Scientist: The target is an SMI1 / KNR4 family protein from Bacillota, with the sequence: MTKNEMRNLLHNILELESKKLDMPSVSDWIRIEKKFNHRFSREFRFFIELMAEYDFPGEILNVSSGRTNGNDFIECTYDIERRHGEWEEGLIPFYSIGNGDFFCLLTNEEVNEVVYYYSHENSGIEKEADDFQEWLIQLPFFLR

The starting minibinder is: MISPEEYRRLSLRERFRVVREALEEIVENDDEEGLVELAGLSKSPERFRRALAREYRRIKRRRQ

The predicted pose of the binder on its target:
Amino acid sequence: MTKNEMRNLLHNILELESKKLDMPSVSDWIRIEKKFNHRFSREFRFFIELMAEYDFPGEILNVSSGRTNGNDFIECTYDIERRHGEWEEGLIPFYSIGNGDFFCLLTNEEVNEVVYYYSHENSGIEKEADDFQEWLIQLPFFLR
Amino acid sequence: MISPEEYRRLSLRERFRVVREALEEIVENDDEEGLVELAGLSKSPERFRRALAREYRRIKRRRQ
Repeated sequence: MTKNEMRNLLHNILELESKKLDMPSVSDWIRIEKKFNHRFSREFRFFIELMAEYDFPGEILNVSSGRTNGNDFIECTYDIERRHGEWEEGLIPFYSIGNGDFFCLLTNEEVNEVVYYYSHENSGIEKEADDFQEWLIQLPFFLR
Repeated sequence: MISPEEYRRLSLRERFRVVREALEEIVENDDEEGLVELAGLSKSPERFRRALAREYRRIKRRRQ
């Protein structure tokens, strides 16, 4: 999926964000990939760039560190959840849906970005999509 | 508000919508105490309340 195709998908279901969010820098991407020993796909990178343009219900977690316009970021959220003791190592939260649950990636051989749903009620995960692009295609039905 | 039993029978999408709508109303009315009642839908109310409190502050900040 191209970035423009992804933008069109999001534009059809979301309103534009009224406040600019921080965009990840090259150094931000290097830092997070080193932390998780995971190479993010081009589709995931496009998604993080585009989430700054659209108003999502819940919160897409940002890659950039520091102060954002209301958005938390992946590294901080991961560290907080790990400190609570039940969060799986290598489970990368990327979308906080506002009820304590997350959509996540799980680090493995750096190839397929299987998307998981984390439930705070049982502290467990279930596979939601076979890769990130499949998750994106299903997103309009989830949000509708 | 629906009962916790009804809430747990909802699909993921339906739970998301119910919680989102309730939380937006709580923010609109500055009813931070309403978070406690909403958190009662979860089997893990303390974890839910913590997440809801974070979302409450985020939504309130974004509306300014």

Colleague: Every structure here is a prediction, and every binding outcome is inferred from those models rather than measured.

Scientist: What does Val19Leu/Arg50Lys do to the binder?

Colleague: Computed binding goes down, so the starting design remains the current lead. Val19, in helix 2, rests against target Asn99, while Arg50, in helix 4, only grazes target His84. The larger leucine might crowd Asn99, but the mutant cannot be placed reliably, and neither mutation can be blamed individually.

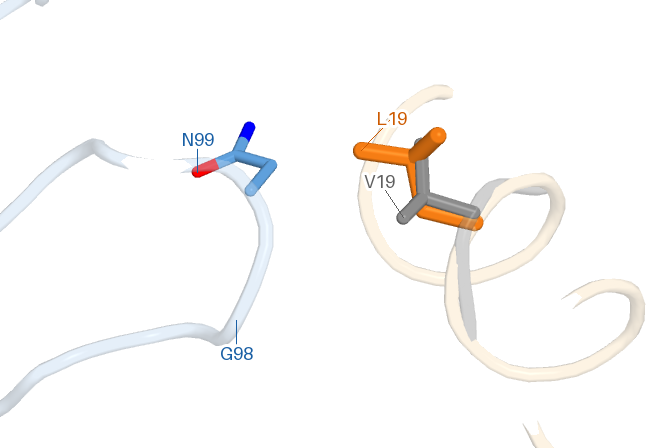
Val19Leu overlaid on the earlier pose near target Gly98 and Asn99, with the old side chain gray, the new one orange and target residues blue. Each close-up shows one of several predicted models, with close polar atoms joined by dashes; some don't hold up in repeat predictions, and the text doesn't count them.

Scientist: How about Phe16Asp/Arg47Leu?

Colleague: It underperforms in silico, with no dependable binding pose. Phe16, in helix 2, normally nestles among target Pro57, Ile97, Phe142 and Leu143, and Arg47, in helix 4, hydrogen-bonds to target Tyr118. Aspartate brings charge to a greasy patch and leucine cannot make that hydrogen bond, so either could contribute.

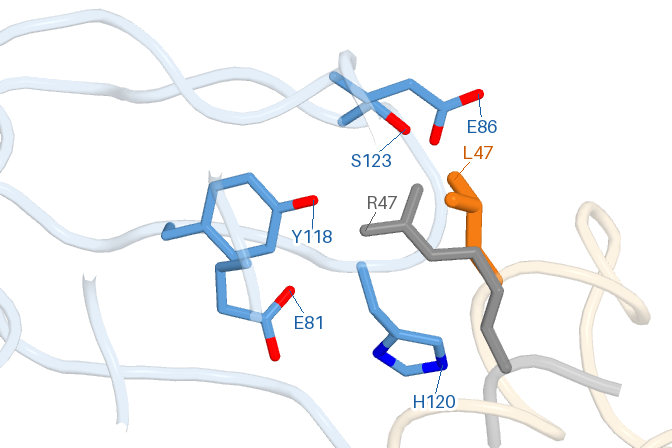
Arg47Leu near target Glu81, Glu86, Tyr118, His120 and Ser123.

Scientist: And Arg47Lys alone?

Colleague: That is predicted to be harmless, though it is not kept. Lysine gives up the hydrogen bond and merely brushes target Tyr118 and His120. That bond seems dispensable, at least while the positive charge remains.

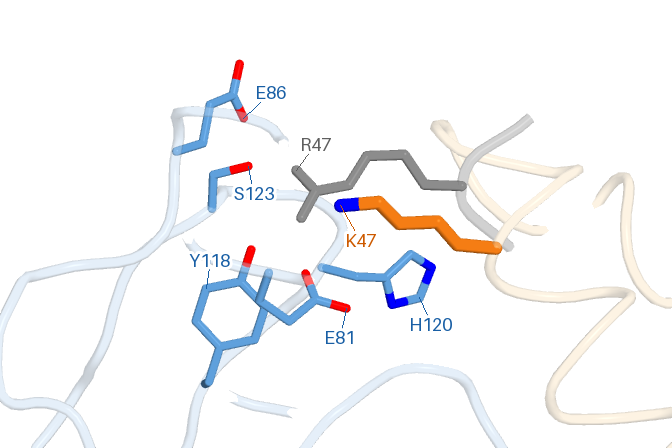
Arg47Lys with target Tyr118, His120 and their neighbors.

Scientist: What happens with Arg13Ala?

Colleague: Predicted affinity holds about level, and the current lead stays. This helix 2 arginine lies against target Phe141 and Phe142. Alanine still reaches Phe142, while binder Arg54 and Glu55 gain packing elsewhere, so the long side chain appears unnecessary.

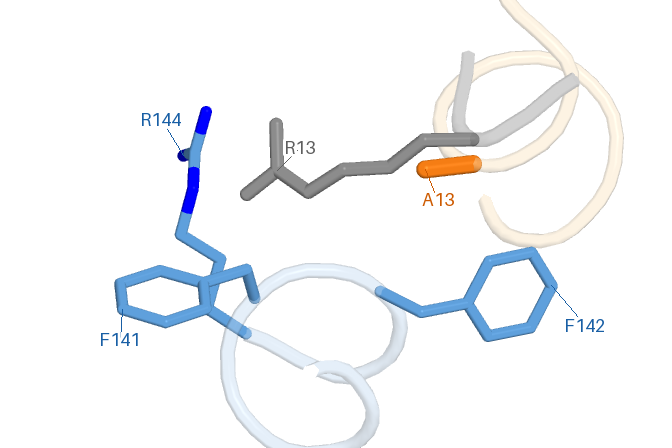
Arg13Ala beside target Phe141, Phe142 and Arg144.

Scientist: What about Glu55Trp, in helix 4?

Colleague: Predicted affinity falls. The glutamate sits against target Gly98, in a loop where a bulky indole may not fit. That is only a guess, since the mutant has no trustworthy pose.

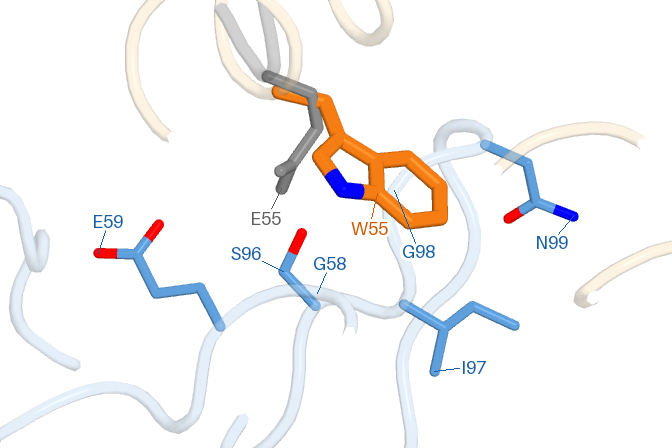
Glu55Trp overlaid on the earlier pose, near target Gly58, Glu59 and Gly98.

Scientist: Does Gln64Arg change anything?

Colleague: Computed binding is about the same, and the mutation is left behind. Neither residue makes a lasting target contact from the binder's C-terminal tip, which probably explains the indifference.

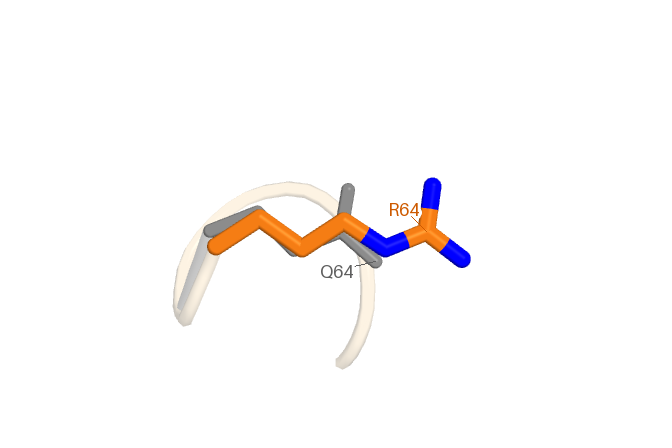
Gln64Arg with the old binder overlaid on the new pose and no target residue near enough to draw.

Scientist: And Phe48Met, in helix 4?

Colleague: Computed binding goes up sharply, and this mutant becomes the current lead. Both side chains lie against target Asn99 and His120, so the contacts alone do not explain the gain. Flexible methionine may fit these polar loop residues more comfortably than a rigid ring does.

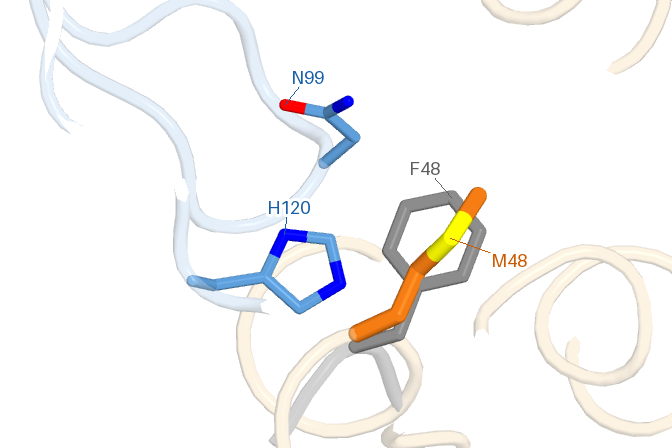
Phe48Met beside target Asn99 and His120.

Scientist: From there, what does Lys43Gly/Met48Phe do?

Colleague: It is predicted to be very harmful. Lys43, in a binder loop, leans on target Glu121 and forms a backbone hydrogen bond with it, whereas glycine hardly reaches it. Phe48 keeps methionine's partners, but binder Arg54 loses a salt bridge to target Glu59. Undoing the favorable methionine could explain much of the drop, leaving glycine's share unclear.

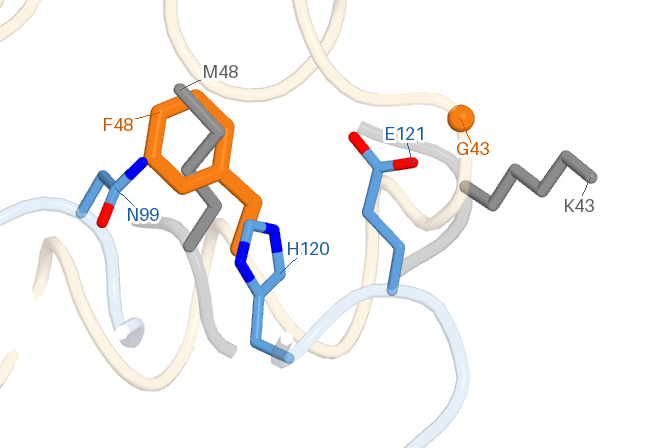
Lys43Gly/Met48Phe near target Asn99, His120 and Glu121.

Scientist: How does Phe16Glu fare?

Colleague: Predicted affinity falls, and the binder adopts a different pose. The ring's packing against target Pro57, Ile97 and Phe142 is gone, and the glutamate ends up near the like charge of target Glu81. Together with the earlier aspartate mutant, this suggests that position 16 needs a hydrophobic side chain.

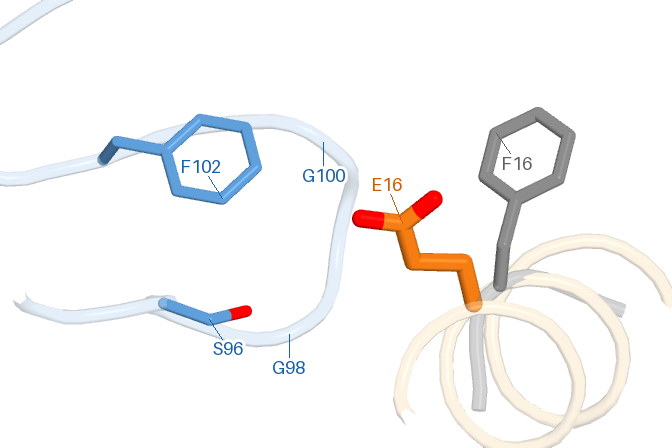
Phe16Glu with the old binder overlaid on the new pose, near target Ser96, Gly98, Gly100 and Phe102.

Scientist: What about Leu12Pro/Arg15Lys, both in helix 2?

Colleague: This mutant outperforms the current lead in silico and replaces it, keeping Met48. Leu12 touches target Phe103, Tyr117 and Phe142, while proline retains only Tyr117. Lys15, however, forms a salt bridge with target Glu121, which arginine only skims. Binder Arg54 and Glu55 also gain hydrogen bonds to the backbone of target Gly70 and Gly58, respectively. The polar gains may outweigh the lost packing, and proline is often tolerated near a helix's start, but neither mutation can take the credit alone.

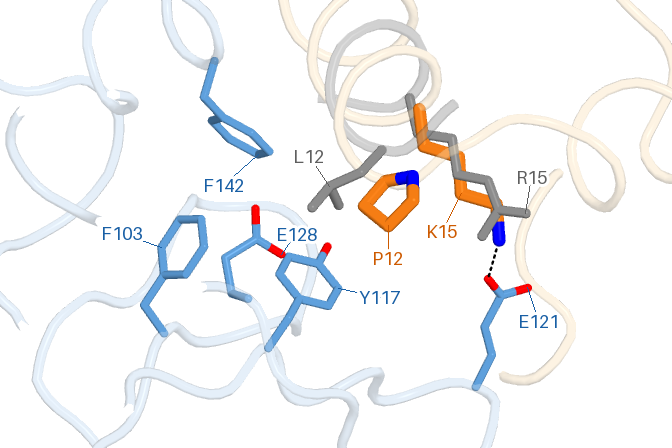
Leu12Pro/Arg15Lys among target Phe103, Tyr117, Glu121, Glu128 and Phe142.

Scientist: What does Arg20Leu/Lys43Gly do on that background?

Colleague: Computed binding goes down. Leu20, in helix 2, still meets target Pro57, and Gly43 keeps the backbone hydrogen bond to target Glu121 but loses the packing. Binder Arg54 also lets go of target Gly70. Those losses may matter, though the two mutations cannot be separated.

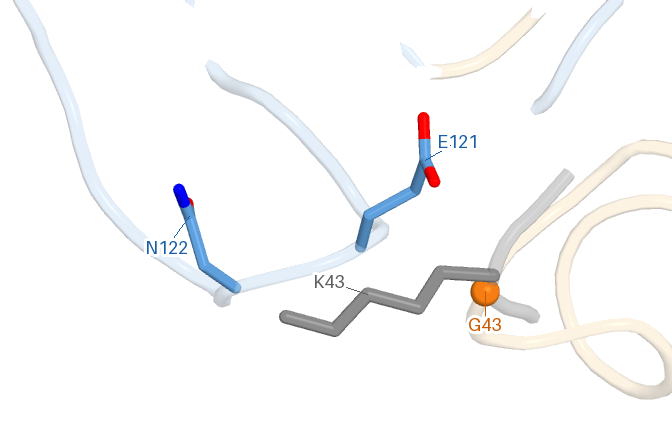
Lys43Gly beside target Glu121 and Asn122.

Scientist: And Lys15Arg/Arg20Leu?

Colleague: The pair is predicted to be harmful. Arg15 bridges to target Asp101 instead of Glu121, while Leu20 stays against target Pro57. Farther away, binder Arg62 loses its salt bridge with target Glu15. Switching acidic partners might shift the binder unfavorably, but leucine could also be responsible.

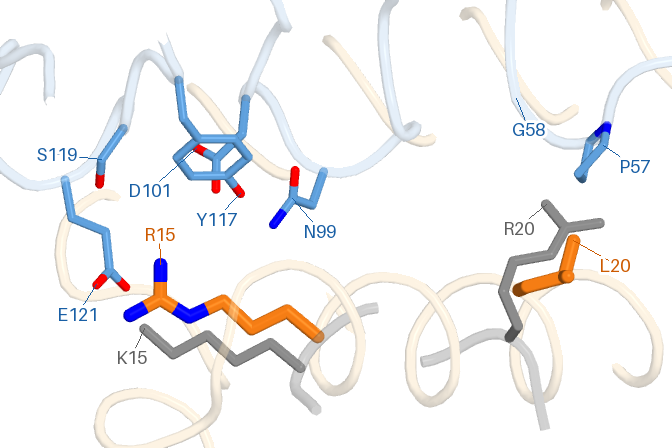
Lys15Arg/Arg20Leu near target Pro57, Asp101 and Glu121.

Scientist: What if it is Lys15Arg/Arg20Lys?

Colleague: That also underperforms in silico, despite preserving both charges. Arg15 again pairs with target Asp101 and adds a hydrogen bond to target Ser119. Lys20 leaves target Pro57 and scarcely reaches Leu143. Side-chain shape seems to matter beyond charge at one or both positions.

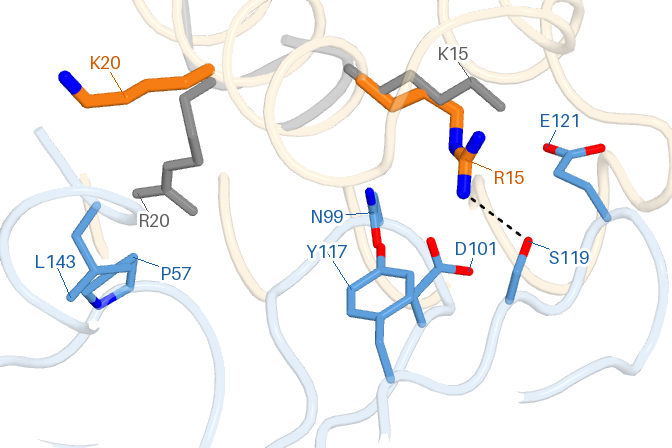
Lys15Arg/Arg20Lys near target Pro57, Asp101, Ser119, Glu121 and Leu143.

Scientist: How does Arg54Lys compare?

Colleague: Predicted affinity is essentially unchanged, so the current lead keeps its arginine. From helix 4, lysine preserves the salt bridges to target Glu59 and Asp72, while dropping the packing on Glu59 and the bond to Gly70's backbone. Positive charge looks like the main requirement here.

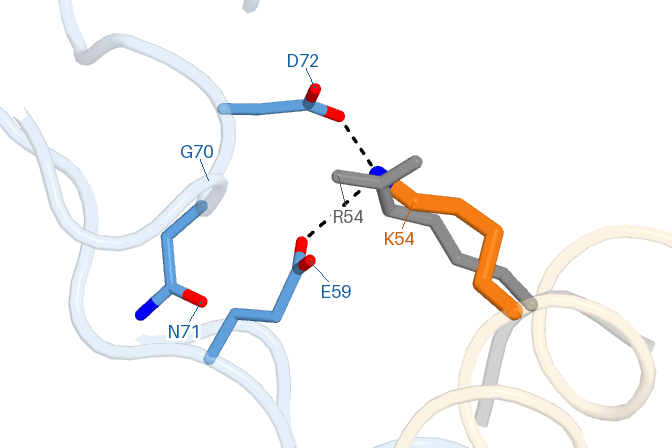
Arg54Lys facing target Glu59, Gly70, Asn71 and Asp72.

Scientist: And Arg8Lys, in helix 1?

Colleague: Here computed binding goes down. Arginine has only a glancing contact with target Glu121, and lysine has no consistent partner, which hardly explains the result. The cost may be indirect, as binder Arg17 loses its hold on target Leu143 and Arg144, and binder Arg54 its bridge to target Asp72.

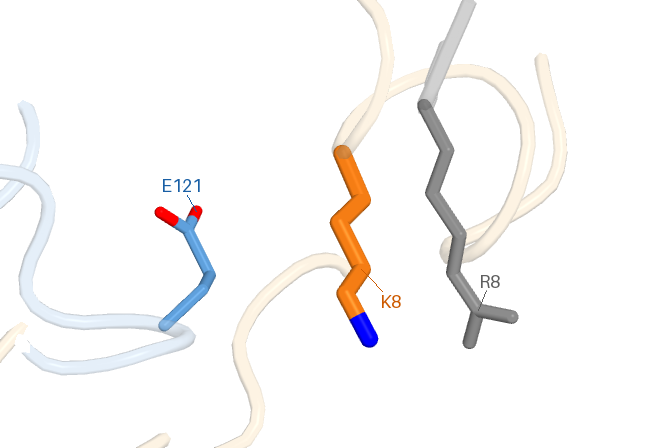
Arg8Lys near target Glu121.

Scientist: What comes of Arg17Asp/Arg54Lys?

Colleague: Predicted affinity falls steeply. Arg17, in helix 2, hydrogen-bonds to the backbone of target Leu143 and rests against target Arg144; aspartate does neither. Lys54 keeps its salt bridges and is tolerated alone, which points to Arg17Asp. A short, acidic side chain probably suits the carbonyls at the target's C-terminus poorly.

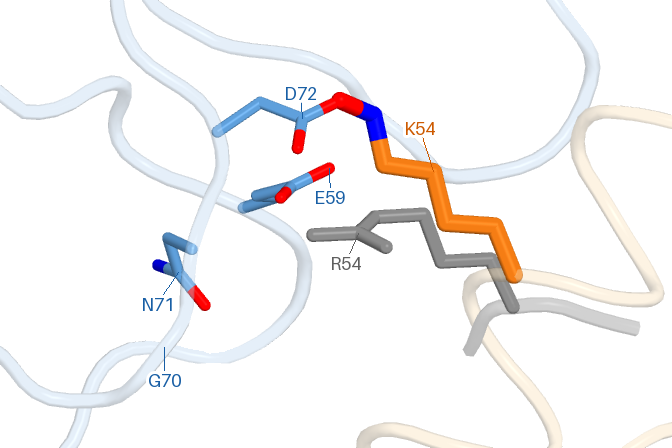
Arg54Lys in the double mutant, with target Glu59, Gly70, Asn71 and Asp72.

Scientist: What about Lys43His/Arg58His?

Colleague: It underperforms by a wide margin in silico. Arg58, in helix 4, forms a salt bridge with target Asp55 and hydrogen-bonds to the backbone of target Phe56 and Gly58. Histidine, shorter and mostly neutral, just grazes Gly58. His43 retains the backbone bond to target Glu121 but not the packing. The loss at 58 looks greater, though no mutant isolates it.

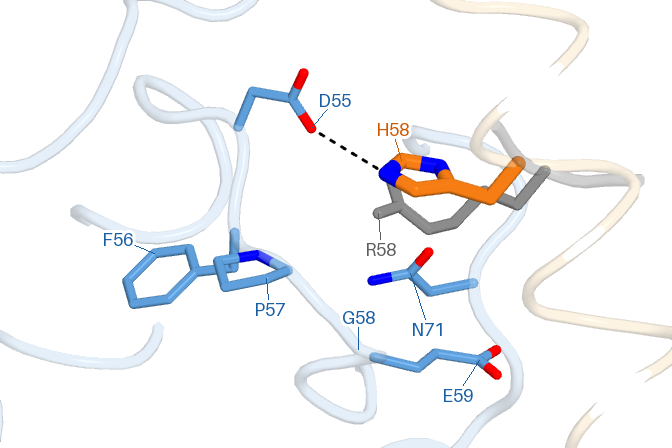
Arg58His near target Asp55, Phe56 and Gly58.

Scientist: What does Arg8Asn do?

Colleague: It is predicted to be harmless, but is not adopted. Like lysine, asparagine loses the faint contact with target Glu121, so losing that contact is unlikely to explain the lysine result.

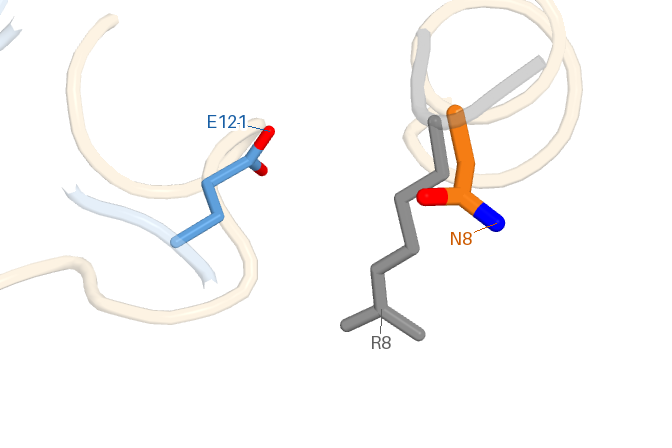
Arg8Asn near target Glu121.

Scientist: And Lys15Tyr?

Colleague: Computed binding goes down a long way. Tyrosine trades the salt bridge with target Glu121 for packing on target Ile97, Gly98 and Asn99 and a hydrogen bond to Gly98's backbone. Binder Arg17 meanwhile loses its contacts with the target's tail. The ring's new contacts apparently fail to repay those losses.

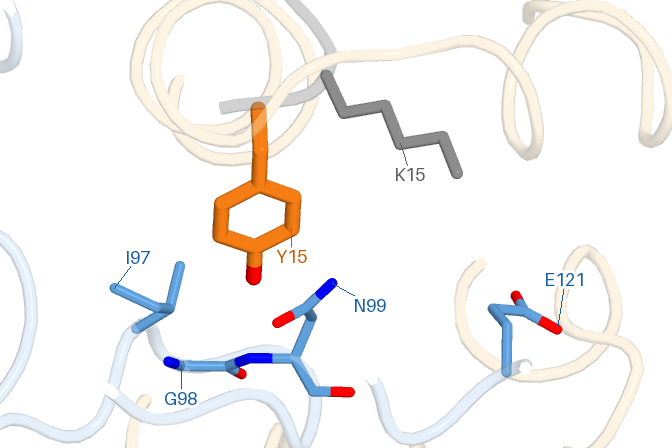
Lys15Tyr among target Ile97, Gly98, Asn99 and Glu121.

Scientist: Which design comes out best overall?

Colleague: The one carrying Leu12Pro/Arg15Lys/Phe48Met, which far outperforms the start in silico and has a confidently predicted interface. Its sequence is: MISPEEYRRLSPREKFRVVREALEEIVENDDEEGLVELAGLSKSPERMRRALAREYRRIKRRRQ

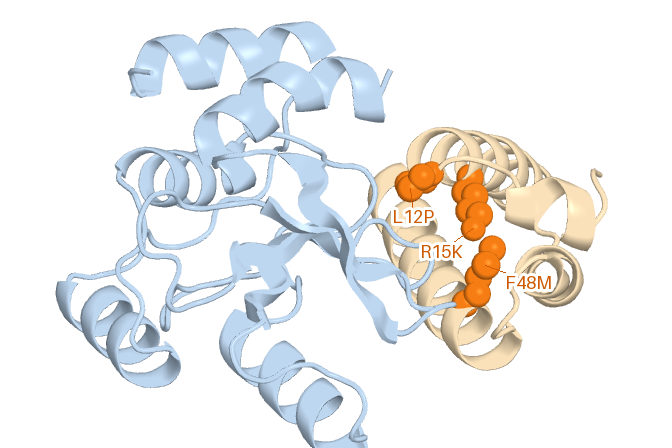
The final complex, with the target pale blue, the binder pale orange and the side chains of Leu12Pro/Arg15Lys/Phe48Met as orange spheres.

Scientist: So what does this target want from a binder?

Colleague: The predictions favor a hydrophobic anchor supported by well-placed positive charges. On binder helix 2, Phe16 covers target Pro57, Ile97, Phe142 and Leu143, Arg17 holds the target's tail, and Arg20 meets target Pro57. Binder Lys15, favored together with Pro12, pairs with target Glu121, which binder Lys43 also contacts.

On helix 4, methionine is strongly preferred to phenylalanine at 48, beside target His120. Either arginine or lysine serves at 54, opposite target Glu59 and Asp72. Binder Arg58 and Arg62 engage the acidic surface around target Asp55, although Arg62 is untested.

The models argue against acids at binder positions 16 and 17, tyrosine at 15 and tryptophan at 55. Replacing Arg20, Lys43 or Arg58 also looks risky, though that evidence comes only from paired mutations. Positions 13 and 64 appear more forgiving. Swaps between arginine and lysine need checking at each site, since they are predicted to be harmless at 47 and 54 but harmful at 8.